Q: The target is a bacterial Activator of Hsp90 ATPase homologue 1/2-like C-terminal domain-containing protein.

Target sequence: MTLTPLKFEHRIEITAAPDAVLEAFFNPAALEIWWDTVRSVTTPRPLGVYAIEWRTTPFRDELLGTLGGVFYGTVMEFQPGREFFVAEAYWLPPQSNPFGPMALEVSCQVKGPGTSLTVCQSGSDSSDRWERYYGLISSGWKSSLAALKQYLEGEHPHSPPQTKGLSMTGKQQDL

Starting minibinder: MTYEYEIKVYVRGNIAYFYVRSEDGRYAFRVDLGDGTLPPVEFKVPAEDEEEVLEVIEDVIRRARRRSRR

A: Every structure and binding outcome discussed here is computed, not measured.

Q: What happens with R26Q and R30W, both in the binder's third strand?

A: The starting design has no reliable placement on the target, so neither arginine has known contacts. The variant is predicted to diminish binding and is equally hard to place. It removes positive charge, but no contacts are available to explain the result. The starting design remains the parent sequence, the best so far, on which each variant is built.

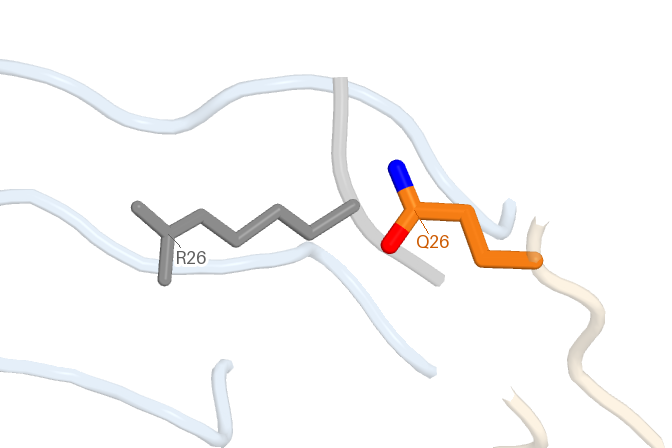
R26Q, with the old binder laid onto the new pose and no target residue near enough to draw; close-ups show old side chains in gray, new ones in orange and target residues in blue. Here and below, any dashes link polar atoms that lie close in one sampled model; the text follows the consensus of the predictions, so the two can differ.

Q: How about R26K and A28P in that strand, with K44Q in a loop?

A: The old residues have no dependable partners, and predicted binding stays about level. Lysine preserves the charge while proline generally suits strands poorly, but with the docking still uncertain, their effects can't be read. The parent sequence stays.

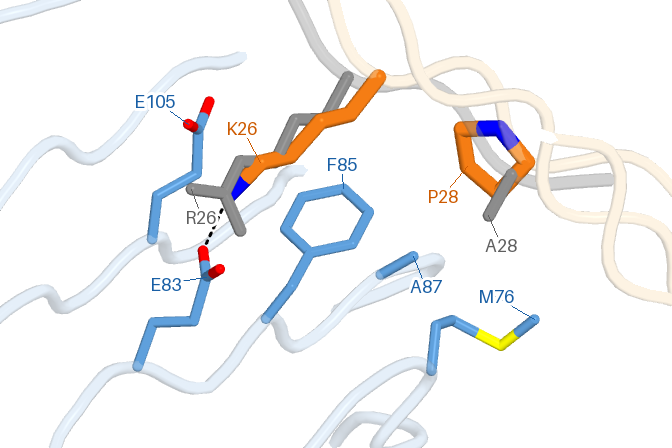
R26K and A28P, with target Met76, Glu83, Phe85, Ala87 and Glu105.

Q: And F18L in the second strand, together with K44E?

A: Again, no contacts can be assigned to the original residues. Binding is predicted to be essentially unchanged. A smaller hydrophobic side chain and a reversed charge leave the binder without a settled position, and neither swap is kept.

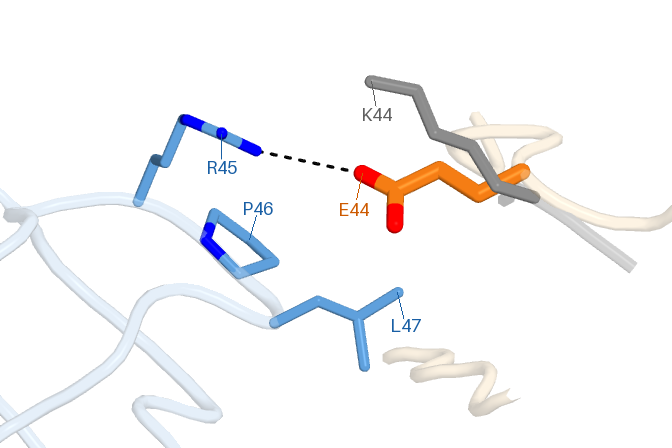
K44E, with the old binder laid onto the new pose, beside target Arg45, Pro46 and Leu47.

Q: What do Y10R in the first strand and A28L do?

A: What binder Tyr10 and Ala28 touch is unknown at this stage. Together the swaps are predicted to diminish binding, so both are dropped. One trades an aromatic ring for a charge and the other adds bulk, but there is no trustworthy complex to show which matters.

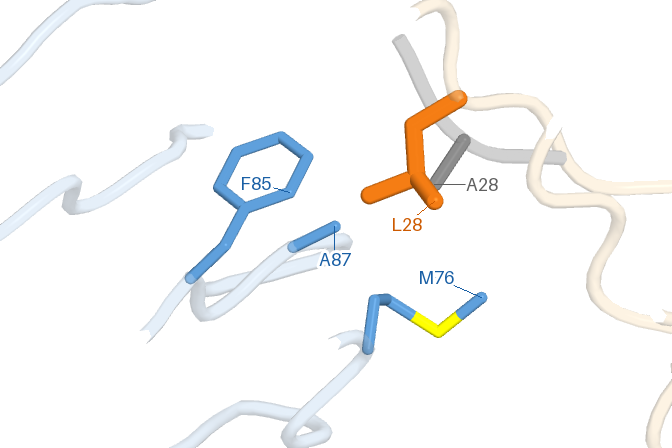
A28L, with target Met76, Phe85 and Ala87.

Q: Suppose the three strands receive K8R, R21Y and A28S, respectively?

A: Binder Lys8, Arg21 and Ala28 have no established contacts either. This combination is predicted to diminish binding. Its placement remains unresolved, leaving the cause open, and the parent sequence stands.

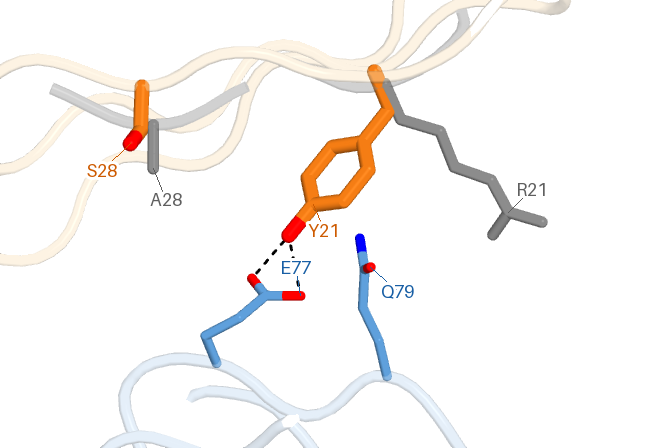
A28S and R21Y, with the old binder laid onto the new pose, near target Glu77 and Gln79.

Q: What about R26K paired with the loop swap E42G?

A: Neither Arg26 nor Glu42 has a defined partner beforehand. The pair is predicted to boost binding and becomes the parent sequence. The binder now docks in a credible position, where its Lys26 forms a salt bridge with target Glu83 and lies against target Phe85 and Glu105. Gly42 makes no lasting contact.

Lysine's positive tip suits this acidic patch, and its carbon chain can rest against a ring. Yet arginine is also positive, and R26K brought no gain alongside A28P and K44Q. Removing an acid or loosening the loop through E42G may therefore contribute.

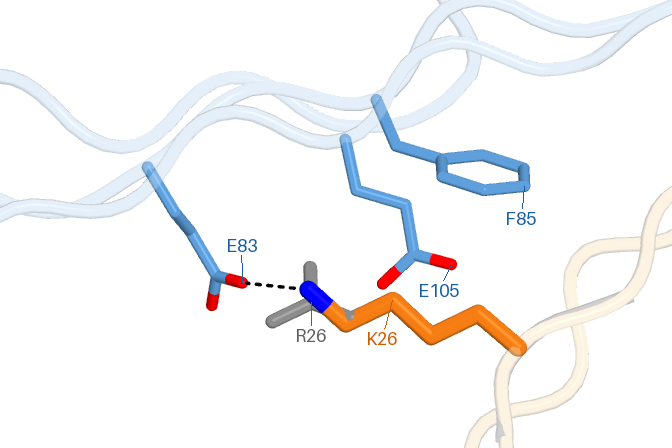
R26K, with target Glu83, Phe85 and Glu105.

Q: How does the binder respond to Y19R and R21E in the second strand, plus K44E?

A: Binder Tyr19 rests on target Met76, Glu77 and Phe85, while Arg21 forms salt bridges with target Glu77 and Glu83. Lys44 only grazes target Leu3 and Ser124. The variant is predicted to diminish binding and is set aside.

The docking becomes uncertain again. Plausibly, Glu21 is repelled by the acids that attracted arginine, and Arg19 covers the hydrophobic patch less well than a ring, though the swaps aren't tested separately.

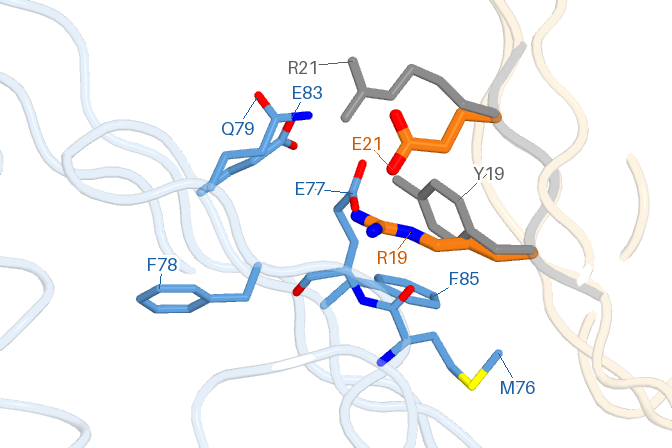
Y19R and R21E, laid onto the earlier design's pose, with target Met76, Glu77, Glu83 and Phe85.

Q: And R21M with E50D, which lies in the helix?

A: Binder Arg21 pairs with target Glu77 and Glu83, whereas Glu50 just brushes target Thr2. These swaps are predicted to diminish binding, and the binder loses its defined position. Methionine is long but cannot form salt bridges, which seems a likelier cause than shortening a peripheral acid. The parent sequence is retained.

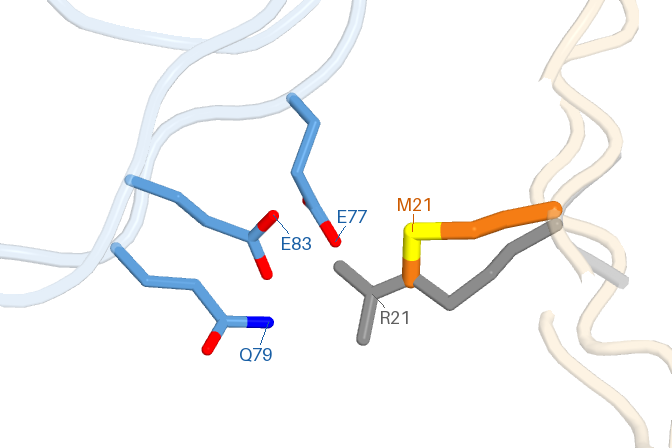
R21M, laid onto the earlier design's pose, with target Glu77, Gln79 and Glu83.

Q: What comes of the loop swaps K44E and P46G?

A: Binder Lys44 skims target Leu3 and Ser124, and binder Pro46 has no regular partner. The prediction shows little difference in binding. Glu44 lightly meets target Thr2, Leu3, Thr4 and Pro5, while Gly46 stays unengaged. Such glancing contact probably contributes little with either charge, and neither swap is carried forward.

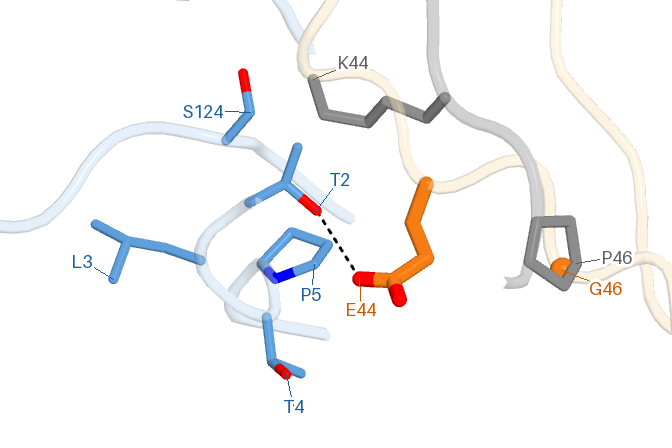
K44E and P46G, with target Thr2, Leu3, Thr4, Pro5 and Ser124.

Q: What about R12E in the first strand, P39A in the fourth and V41M in the following loop?

A: Binder Arg12 leans on target Leu47, while Pro39 and Val41 make no consistent contact. The trio is predicted to boost binding greatly and becomes the parent sequence.

The binder shifts on the target. Glu12 still meets Leu47, and Ala39 remains free. Met41 now nestles against target Thr74, Met76 and Glu88, and its backbone hydrogen-bonds to the backbone of Glu88. Binder Phe43 gains contact with target Ser122 and Gly123, while binder Arg21 loses its salt bridge to Glu77.

Methionine's longer, flexible side chain may reach a surface that valine cannot, helping seat the loop. That is an inference, since all three swaps arrive together.

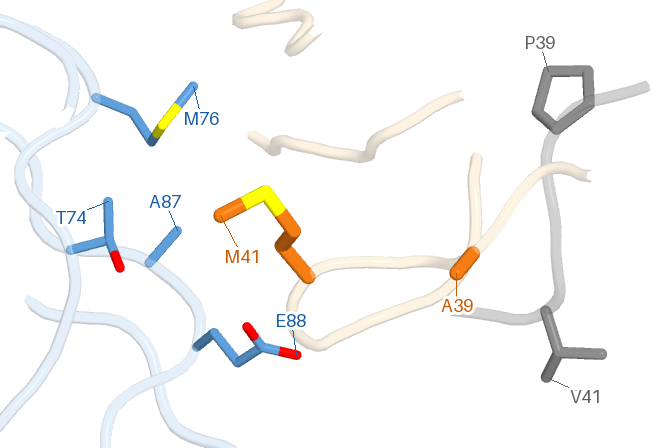
V41M and P39A, with the old binder laid onto the new pose, beside target Thr74, Met76, Ala87 and Glu88.

Q: How do E6M in the first strand and R30Q in the third fare?

A: Binder Glu6 sits near the like-charged target Glu77, and Arg30 forms a salt bridge with target Glu88. Binding is predicted to hold roughly steady. Met6 makes only faint contact with Glu77, and Gln30 has no stable partner. Relieving a repulsion may offset losing an attraction, or both may matter little. The parent sequence is unchanged.

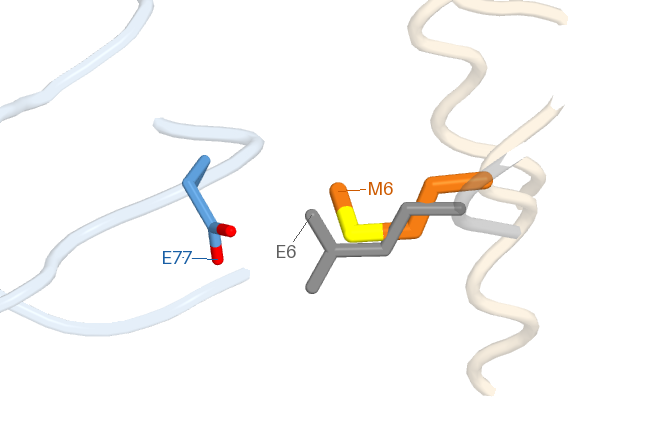
E6M, with target Glu77.

Q: And the loop swaps E23P and K44E?

A: In the current parent sequence, neither Glu23 nor Lys44 touches the target consistently. This variant is predicted to boost binding, and both swaps are kept.

The new residues don't engage the target either, although binder Phe43 gains contact with target Met102. Proline might stiffen its loop, or Glu44 might alter how neighboring Phe43 sits. Earlier variants containing K44E showed no gain, however, and the swapped residues' contacts don't explain this one.

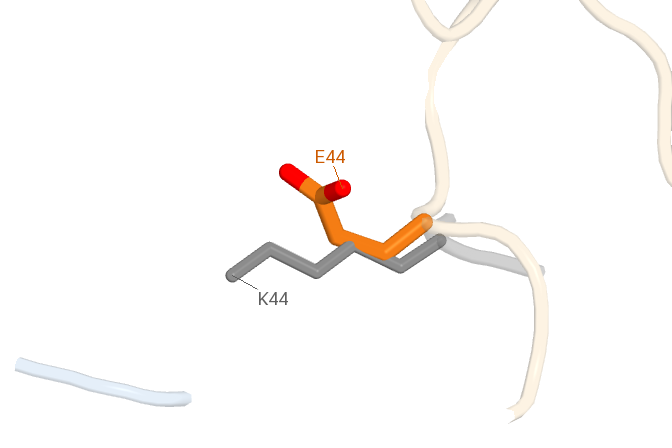
K44E, with no target residue near enough to draw.

Q: What follows from E12K and R21Q?

A: Binder Glu12 lies against target Leu47, and Arg21 holds a salt bridge to target Glu83. The pair is predicted to diminish binding sharply and is discarded. The binder can no longer be placed reliably.

Neutral glutamine cannot replace the charge pairing, a likely cause. An earlier parent sequence docked with arginine at position 12, so positive charge there is not prohibitive, although Lys12 could still share the blame.

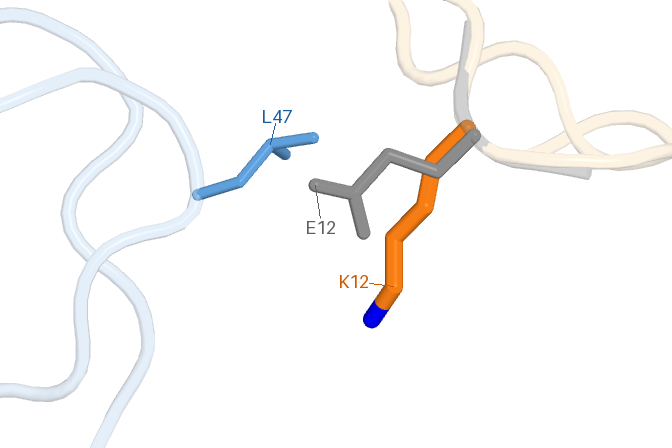
E12K, laid onto the earlier design's pose, with target Leu47.

Q: What about R21F with Y27H in the third strand?

A: Binder Arg21 pairs with target Glu83, while Tyr27 has only marginal contact with target Phe85. The swaps are predicted to diminish binding severely, and no convincing docking remains. Phenylalanine offers the acid no countercharge, and His27 might also disturb the binder's own fold. Every variant replacing Arg21 fares worse, which suggests its charge matters, though each carries other swaps too. The parent sequence stays.

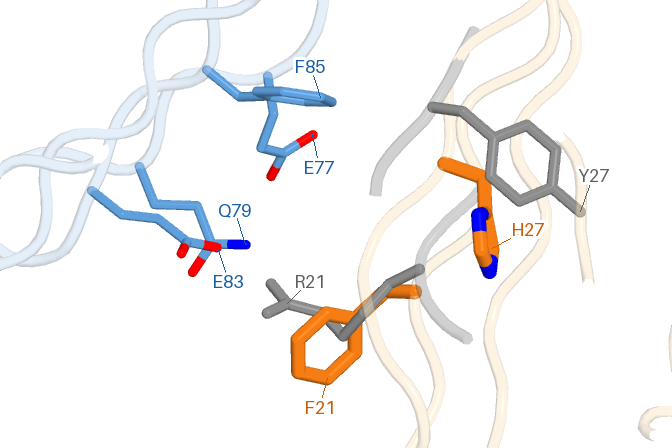
R21F and Y27H, with target Glu77, Gln79, Glu83 and Phe85.

Q: And M41L with F43Q, in the same loop?

A: Binder Met41 contacts target Thr74, Met76 and Glu88, with a backbone hydrogen bond to the latter. Phe43 fits against target Pro5, Met102, Ala103, Ser122 and Gly123. This variant is predicted to diminish binding by a wide margin, and it is not kept.

Leu41 preserves the hydrogen bond and touches Ala87 and Glu88, but loses Thr74 and Met76. Gln43 merely grazes Ser122. Shorter, branched leucine and polar glutamine probably bury less hydrophobic surface, and the backbone bond seems unable to compensate. Their separate costs are unknown.

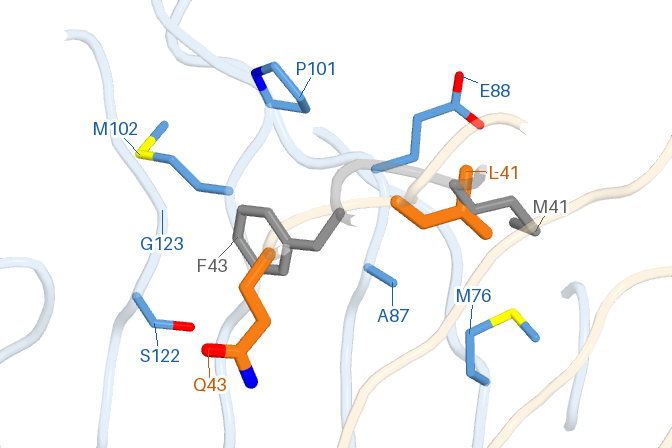
M41L and F43Q, with target Met76, Ala87, Glu88, Met102, Ser122 and Gly123.

Q: Which design is best overall?

A: It is the one carrying R12E, E23P, R26K, P39A, V41M, E42G and K44E. It has a confidently modelled interface and is predicted to bind far better than the starting design.

Final sequence: MTYEYEIKVYVEGNIAYFYVRSPDGKYAFRVDLGDGTLAPMGFEVPAEDEEEVLEVIEDVIRRARRRSRR

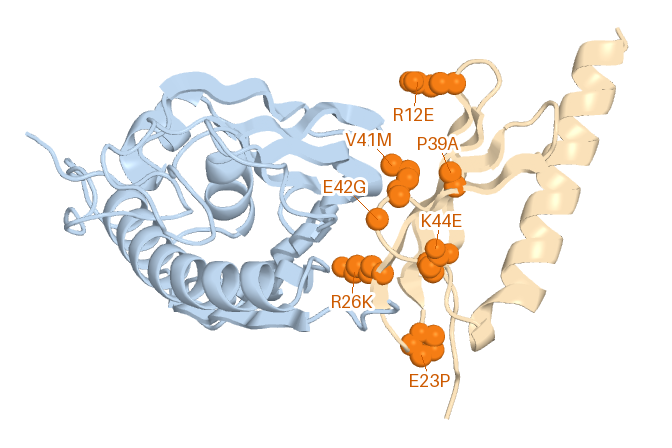
The whole final complex, with the target pale blue, the binder pale orange and side chains that differ from the start as orange spheres.

Q: What does this target want from a binder?

A: The predictions favor positive side chains facing the target's acids. Binder Arg21 pairs with Glu83, Lys26 with Glu83 and Glu105, and Lys8 with Glu77. Binder Arg30 pairs with target Glu88, but appears dispensable when the repulsion from binder Glu6 is also removed.

They also favor hydrophobic cover beside those charges. In the binder's loop, that means a long, flexible Met41 against target Thr74 and Met76, backbone-bonded to Glu88, and an aromatic Phe43 against target Pro5, Met102, Ala103, Ser122 and Gly123. On the binder's sheet, Tyr19 covers target Met76 and Phe85, little Ala28 meets Met76, and Tyr10, Glu12 and Tyr17 gather around target Leu47.

With the caveat that the swaps all come in combinations, the predictions argue against neutral or acidic residues at binder position 21, giving up the rings at 10 and 19, and replacing Met41 and Phe43 with shorter or more polar side chains.